Student: The target is an IS110 family transposase from Hyphomicrobiales, and the binder is a nanobody. Residues are numbered sequentially along each chain.
Target sequence: MPRTSPSRLARDLTPVHSHAAAVDIGATMHVAAVSPRCDPEPVRTFGTFTGDLQRLADWFEPCRVATVALEATGVSWIPLYEVLTQRGFAVS
Starting nanobody, the first template: EVQLVESGGGLVQAGGSLRLFCAASGFTFEDYVIAWLRQAPGKRREWVALITSGGRTLYADSVKDRFTISRDNAKNTVSLQMNSLKPEDTAIYFCARHSNGDYDLWGQGTQVTVSS

Predicted starting complex, target first:
Amino acid sequence: MPRTSPSRLARDLTPVHSHAAAVDIGATMHVAAVSPRCDPEPVRTFGTFTGDLQRLADWFEPCRVATVALEATGVSWIPLYEVLTQRGFAVS
Amino acid sequence: EVQLVESGGGLVQAGGSLRLFCAASGFTFEDYVIAWLRQAPGKRREWVALITSGGRTLYADSVKDRFTISRDNAKNTVSLQMNSLKPEDTAIYFCARHSNGDYDLWGQGTQVTVSS
């Protein structure tokens, strides 16, 4: 049972922040999640090209996302980290 | 012409199982992320699960370990096996095609009713 991360993977629903988001980093696509209070379709996927990452950030803005948790292995997270921090999100 | 059609819904007793199917016509599932969402009466639509074009699966916490999403690209279908059903799983279930930030094609939905 996944227990150590605030990921969508296996905790009972405990609303931590309506302004928190998570991204699961992949080599060819990212899976991003916001609070269901922000969007009735709170899980979306985005490509890895710069325009896709900007569209991911564009989605986070109306959801009032303040903090973003990235889950990744390797270095595929770096371009998204750069986009999110440039756009003012707190990334952990 | 281009559409998604859900099937397999029905009435089931709590603790029972159902298997839903989502079939595409006019396009192939192979290149798309497919998701299941559901909407109970008087509630907002809720994401349930998705499966990526590469076969990776993700689930909402409320259904994890009870539901299994799978795809059969040869038959152009995605299925949702629902086990250990609870009355709170009662909803209209929709499959939806997802591409690059958008849910751009939806089925009309299939009703699942779980009685106590």
Every structure and effect discussed here is a structural model's prediction, plausible but not tested by experiment.

Student: Take H98→D first. H98, in the binder's CDR3, lies against the target's R44 and T45 and hydrogen-bonds to T45, both side chain and backbone. What does aspartate do there?

Tutor: The variant is predicted to bind better, so D98 enters the template. D98 keeps both hydrogen bonds to T45, and the binder's Y103 now also touches the target's R44. A likely reason is charge: an acidic residue suits a neighbourhood containing a basic arginine, although the model shows no salt bridge.

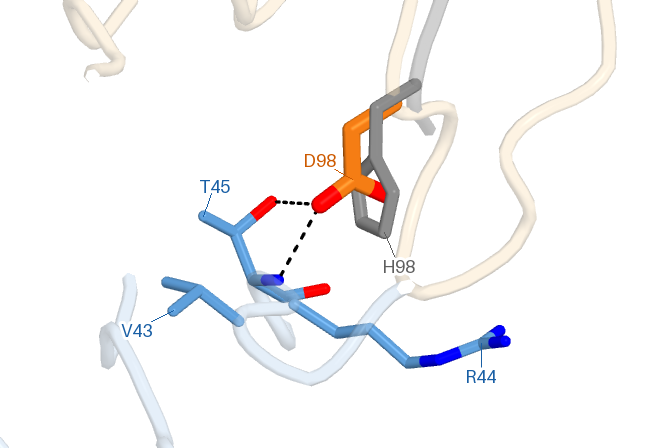
The H98→D substitution near target residues V43, R44 and T45, with the old side chain gray, the new one orange and the target's residues blue. The close-ups each come from a single predicted structure, whose polar contacts are dashed; some don't hold up in repeat predictions, and the text doesn't count them.

Student: Next come S53→Q in CDR2 and N100→G in CDR3. S53 only grazes the target's M29. N100 uses its side chain to hydrogen-bond to D52 and the backbone of G47, and its own backbone to reach R55. Does the pair help?

Tutor: Predicted binding is greatly reduced, and the template stays as it was. The model cannot place either new residue with confidence. Glycine has no side chain to replace asparagine's hydrogen bonds, which may contribute, but the pair doesn't show which substitution matters more.

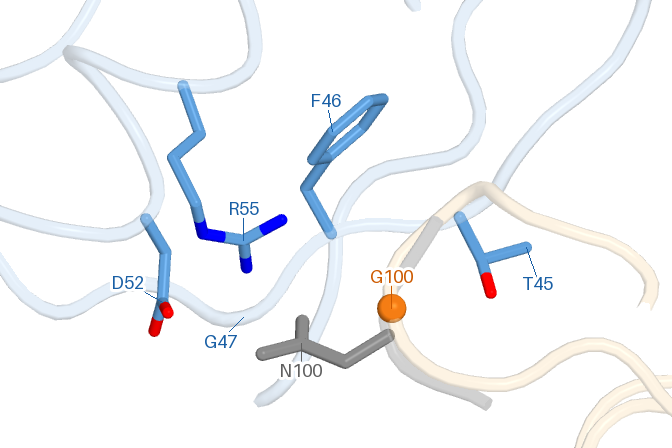
The N100→G substitution, laid onto the template's pose, near target residues T45, F46, G47, D52 and R55.

Student: What about T52→S, S53→T and D98→V together? In CDR2, T52 rests on the target's M29 and S53 grazes it, while D98 holds T45 through two hydrogen bonds.

Tutor: This variant ranks far worse and is dropped. None of the three new side chains gets a reliable position. Valine can neither hydrogen-bond through its side chain nor carry a charge, so losing D98 is a plausible contributor, though the trial can't separate the three.

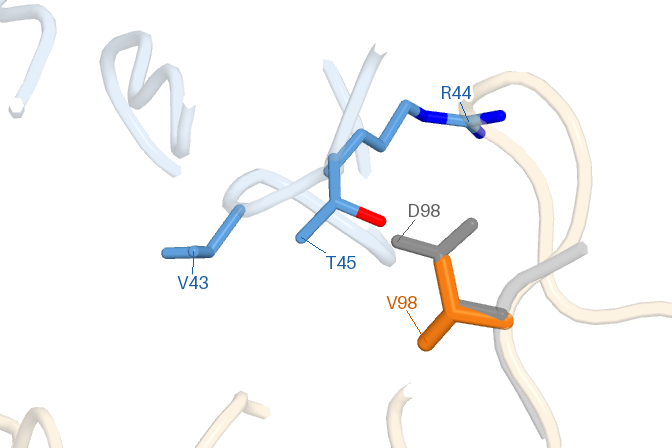
The D98→V substitution, laid onto the template's pose, near target residues V43, R44 and T45.

Student: Now a single substitution, L50→E in CDR2. L50 makes light contact with the target's V31, V43 and T45. Could a charge work there?

Tutor: By the score it is far inferior, and L50 stays. The modelled position of E50 is unreliable. The probable problem is a negative charge facing a patch that includes two valines, with no basic partner apparent in the contacts.

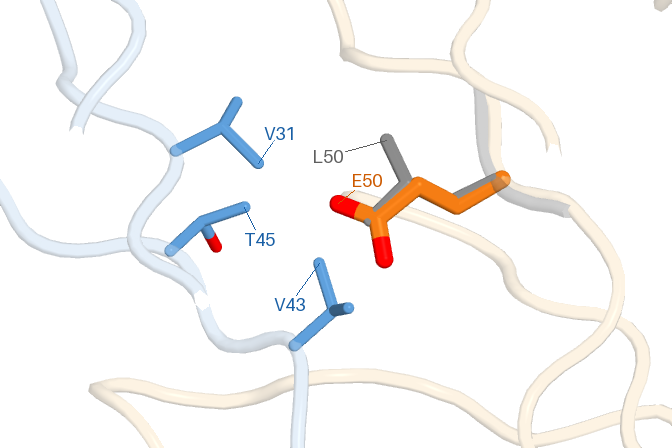
The L50→E substitution, laid onto the template's pose, near target residues V31, V43 and T45.

Student: Two more CDR2 substitutions: R56→S and L58→Y. R56 forms a salt bridge with the target's D24, and L58 sits against V31. What happens?

Tutor: The pair is predicted to boost binding, and both residues join the template. S56 has no steady contact, so the salt bridge is gone, but Y58 hydrogen-bonds to D24 while touching D24 and V31. L50 also settles against T45. Tyrosine, both aromatic and polar, may suit this mixed site, though neither substitution was tried alone.

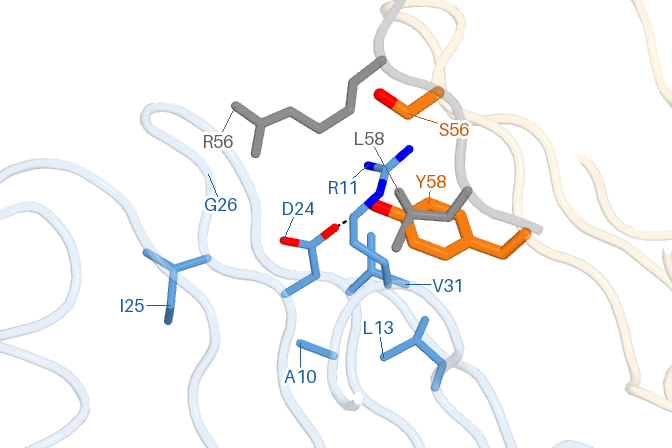
The R56→S and L58→Y substitutions near target residues D24 and V31, among others.

Student: Would it help to restore that arginine, with S56→R, alongside E30→S in CDR1? Neither E30 nor S56 has a steady contact with the target.

Tutor: Predicted binding is essentially unchanged, so the template is kept. R56 regains its salt bridge with D24 but also comes near the target's R11, and S30 touches nothing steadily. Repulsion between the two arginines may offset the attraction to D24.

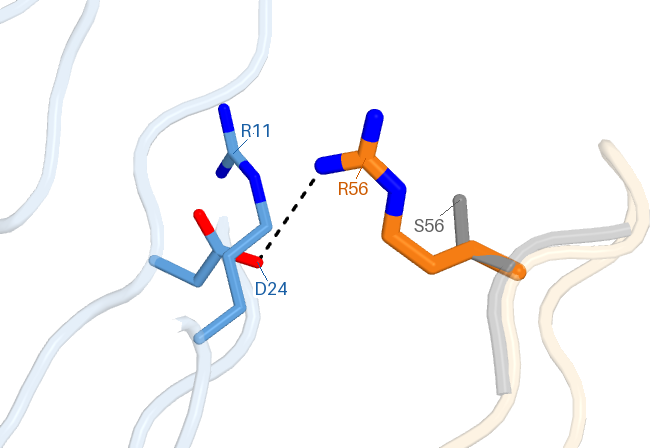
The S56→R substitution near target residues R11 and D24.

Student: How about L50→I, S53→M and D98→N? L50 rests on the target's T45, S53 grazes M29, and D98 hydrogen-bonds to T45's side chain and backbone.

Tutor: That variant is predicted to bind much worse and is set aside. I50 shifts to V43, M53 presses on M29, and N98 keeps both hydrogen bonds. Elsewhere, N100's backbone bond to R55 and Y103's contact with R44 disappear. Asparagine lacks aspartate's charge, a possible factor, but the three effects can't be separated.

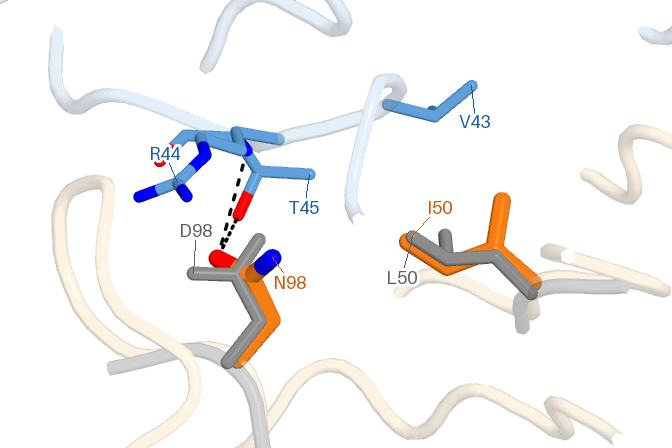
The L50→I and D98→N substitutions near target residues V43, R44 and T45.

Student: Then L50→I, D98→Y and G101→I. L50 and D98 contact T45 as before, and G101, in CDR3, makes backbone hydrogen bonds to the target's R44 and T45. Is extra bulk useful?

Tutor: Not in this combination: it ranks far worse, and the template stands. The model finds no dependable placement for any of the three. Bulky side chains at 98 and 101 may not fit, but the trial doesn't show which one is to blame.

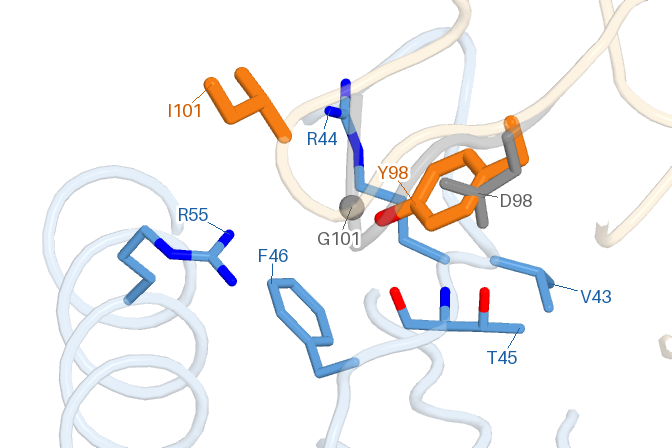
The D98→Y and G101→I substitutions, laid onto the template's pose, near target residues V43, R44, T45, F46 and R55.

Student: Consider V33→A in CDR1 with S53→N and S56→R in CDR2. V33 touches the target's M29 and T45, S53 grazes M29, and S56 has no steady contact.

Tutor: Predicted binding is improved, and all three carry forward. A33 still touches T45, N53 lies more fully on M29, and R56 forms the salt bridge with D24. D98 also gains contact with R44 and T45, while the binder's own R44 loses a hydrogen bond to the backbone of the target's P36. Better-matched charge and polarity may help, but no single substitution can claim the gain.

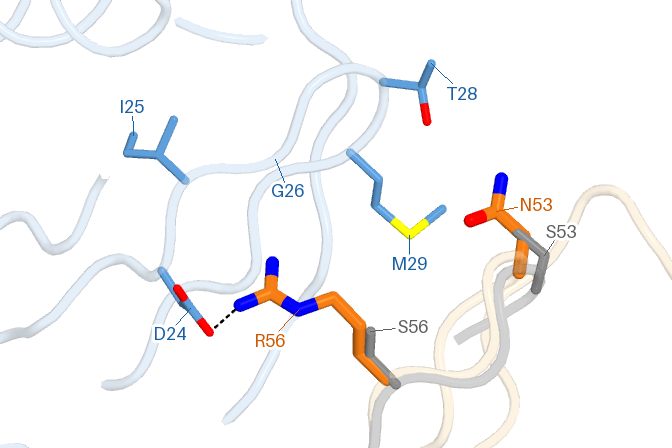
The S53→N and S56→R substitutions near target residues D24, T28 and M29, among others.

Student: What if T52→W comes with D98→H? T52 contacts the target's M29. D98 touches R44 and T45 and makes two hydrogen bonds to T45.

Tutor: The result is a large predicted loss, so neither is kept. W52 reaches D24, G26, M29 and V31, and H98 reproduces D98's listed contacts. However, A33 leaves T45, Y103 leaves R44 and W106 leaves E41. Tryptophan's size may disturb the fit, and histidine gives up the acidic charge; their shares are unknown.

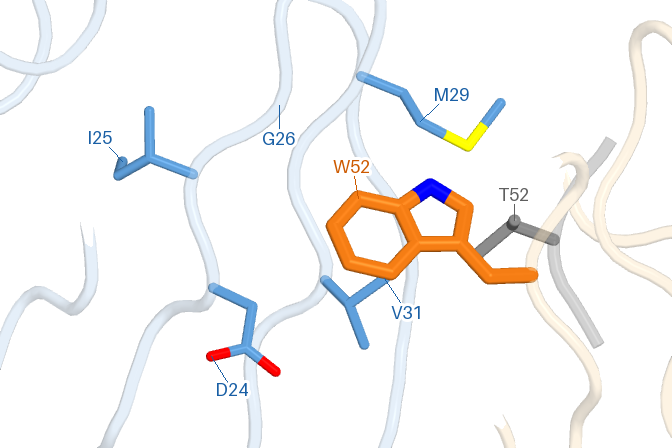
The T52→W substitution near target residues D24, G26, M29 and V31, among others.

Student: D98→Y on its own, then. The old aspartate has the same contacts with R44 and T45.

Tutor: Alone, it is predicted to diminish binding severely, and D98 remains. Y98 has no trustworthy pose. Tyrosine is larger than aspartate and uncharged, and either difference could matter.

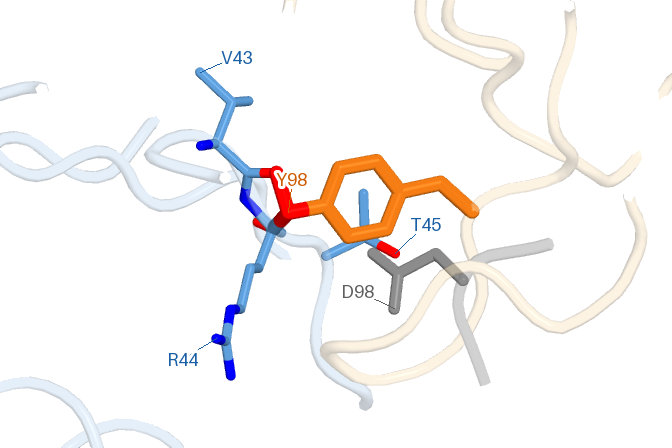
The D98→Y substitution near target residues V43, R44 and T45.

Student: Is D98→Q gentler? It is polar, and it replaces the same contacts and hydrogen bonds.

Tutor: It still ranks worse, though the drop is less severe than with tyrosine. The template is unchanged. Q98 touches R44 and T45 but loses both hydrogen bonds to T45. A33 gains M29, while Y103 loses R44 and W106 loses E41. The missing negative charge is again a reasonable suspect.

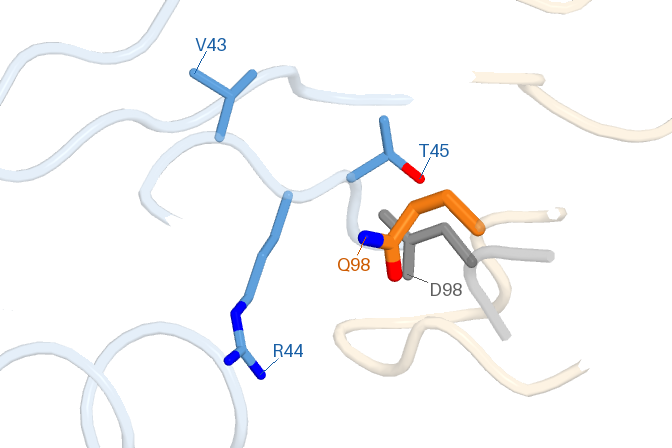
The D98→Q substitution near target residues V43, R44 and T45.

Student: Next, E30→S, A33→P and D102→E. E30 has no steady contact, A33 touches the target's T45, and D102, in CDR3, just grazes R44.

Tutor: The score hardly moves, so the template is retained. P33 touches both M29 and T45, E102 still only grazes R44, and S30 remains uninvolved. The binder's D61 gains a hydrogen bond to T14 and K64 a salt bridge with D12, but N53 loses M29 and Y103 loses R44. These gains and losses may simply balance.

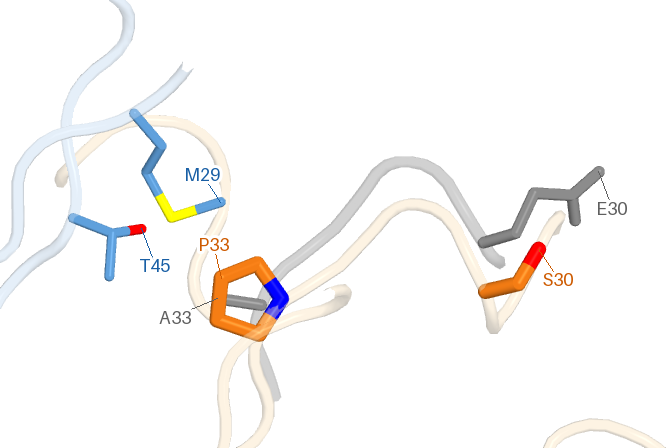
The E30→S and A33→P substitutions near target residues M29 and T45.

Student: What does Y103→R do in CDR3? Y103 touches the target's E41 and R44, and its side chain hydrogen-bonds to the backbone of V43.

Tutor: This variant is predicted to bind worse, so Y103 stays. R103 forms a salt bridge with E41 and keeps the V43 hydrogen bond, but it puts a positive charge close to the target's R44, and that repulsion is the likely cost. Around it, A33 gains M29, L37 gains E41 and N53 hydrogen-bonds to T28, while D98 loses R44 and W106 loses E41.

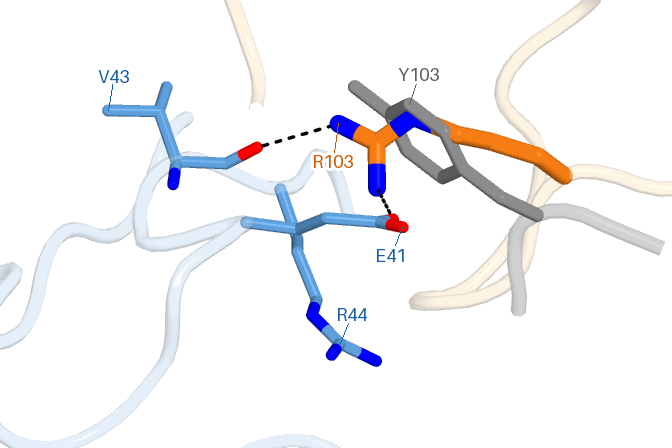
The Y103→R substitution near target residues E41, V43 and R44.

Student: And I34→M in CDR1 with D102→E? I34 has no steady target contact, and D102 grazes R44.

Tutor: Predicted binding is about the same, and nothing carries forward. M34 also lacks a steady contact, and E102 grazes R44 just as D102 did. With the charge at 102 preserved and little contact at either site, a flat result is unsurprising.

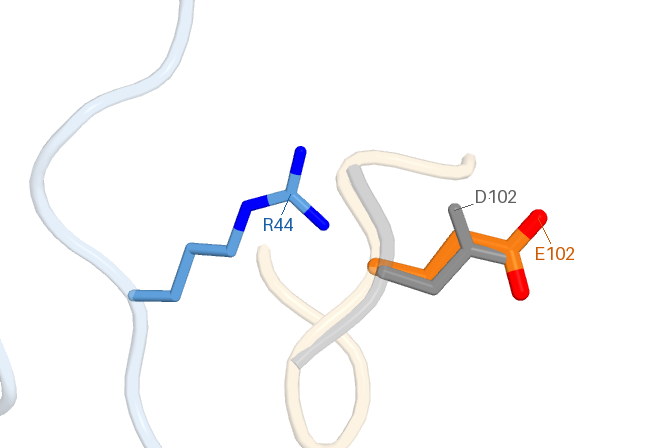
The D102→E substitution near target residue R44.

Student: Try L50→W with D102→L. L50 rests on the target's T45, and D102 grazes R44.

Tutor: By the score, the pair is far inferior to the template, which stays. Neither new residue is placed with confidence. Tryptophan may be too large for the space leucine fills, and leucine at 102 drops a negative charge near R44, but their effects are not separated.

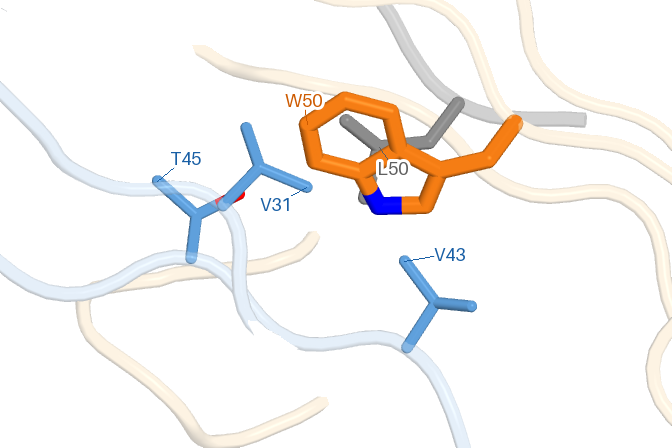
The L50→W substitution near target residues V31, V43 and T45.

Student: Now A33→V, N100→K and G101→S. A33 touches T45. N100 hydrogen-bonds to D52, R55 and the backbone of G47, and its own backbone also bonds to R55. G101 makes backbone hydrogen bonds to R44 and T45.

Tutor: Predicted binding falls sharply, and the three are rejected. V33 touches M29 and T45, and S101 keeps the backbone bonds and adds F46. K100, however, only grazes T45 and R55, losing every hydrogen bond N100 made. N53 also leaves M29, and D98 no longer rests on R44 or T45. Lysine's positive charge near R55 may be unfavourable, but the blame can't be assigned.

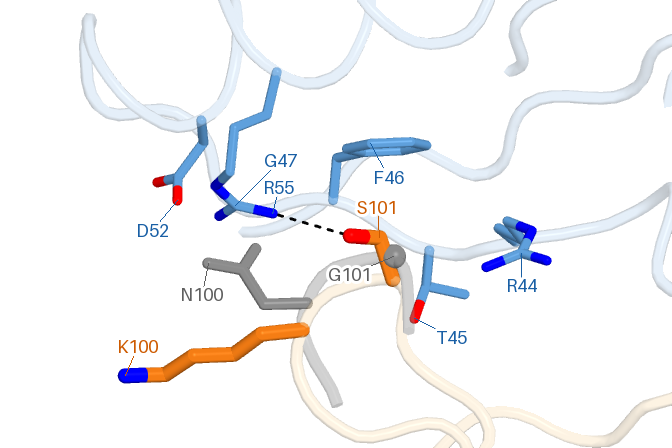
The N100→K and G101→S substitutions near target residues T45, F46, G47, D52 and R55, among others.

Student: Y103→F removes just a hydroxyl. The tyrosine touches E41 and R44 and hydrogen-bonds to the backbone of V43. Does that matter?

Tutor: Apparently a great deal: the variant ranks far worse, and the tyrosine is kept. F103 still touches E41, but the contact with R44 and the hydrogen bond to V43 are gone. Phenylalanine's side chain cannot make that bond, which probably explains much of the loss.

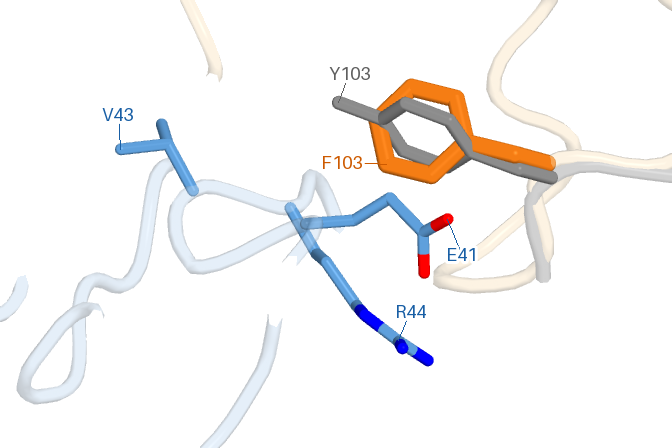
The Y103→F substitution near target residues E41, V43 and R44.

Student: What about G101→M alone? G101 has only its backbone hydrogen bonds to R44 and T45.

Tutor: It is predicted to bind far worse, so G101 stays. M101 keeps both backbone bonds and adds contacts with F46, R55, L56 and W59, while A33 gains M29. The contacts don't explain the loss; a side chain too large for the site is only a guess.

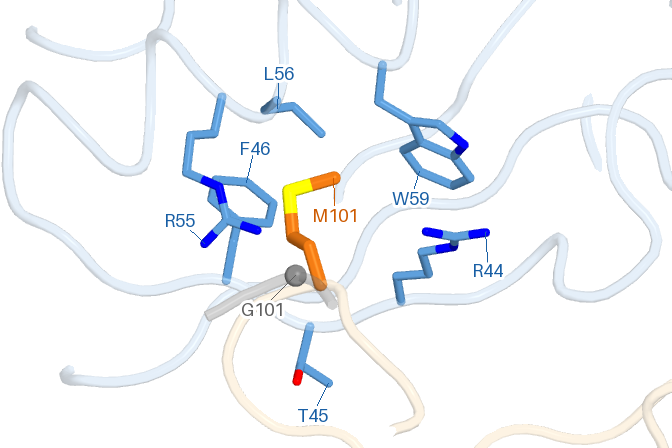
The G101→M substitution near target residues F46, R55, L56 and W59, among others.

Student: Which design is the overall best, then?

Tutor: It is the template formed at V33→A, S53→N and S56→R, which also carries L58→Y and H98→D. R56 is therefore the starting residue restored. The predicted improvement over the start is large.
Best design: EVQLVESGGGLVQAGGSLRLFCAASGFTFEDYAIAWLRQAPGKRREWVALITNGGRTYYADSVKDRFTISRDNAKNTVSLQMNSLKPEDTAIYFCARDSNGDYDLWGQGTQVTVSS

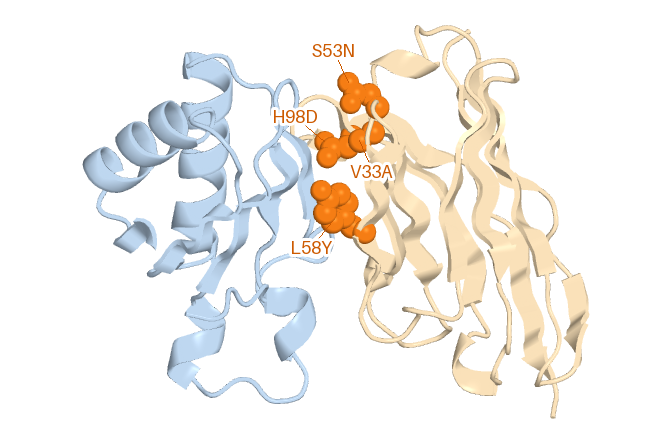
The whole final complex, with the target pale blue, the binder pale orange and the side chains that differ from the start shown as orange spheres.

Student: What does this target want from a binder?

Tutor: The predictions favor a CDR3 that meets the target's 43–47 stretch with specific polar groups. Position 98 wants aspartate: histidine, glutamine and tyrosine each rank worse in single swaps, so keep the negative charge near R44. Position 103 wants tyrosine, with its hydroxyl for V43's backbone and no added positive charge beside R44. Keep glycine at 101, since methionine alone is costly. Asparagine at 100 looks valuable for its hydrogen bonds, but its replacements were tested only in combinations.

In CDR2, position 50 favors leucine and should avoid a negative charge; isoleucine and tryptophan appear only in losing combinations. Tyrosine at 58, arginine at 56 facing D24, asparagine at 53 and alanine at 33 all belong to the best design, but their separate contributions are unproven. The R56 salt bridge alone is no guarantee: it was given up in one improved variant, and restoring it with E30→S changed little. Threonine at 52 is best left alone, with the same caution about combined tests.

The framework residues R45, facing E41, and W47, against P42 and V43, also support the modelled interface, but they were never varied. Positions 30 and 34 seem tolerant of the changes tried, as does 102 when its acidic charge is kept. More contact is not automatically better: W52 and M101 both touch more of the target in variants that rank far worse.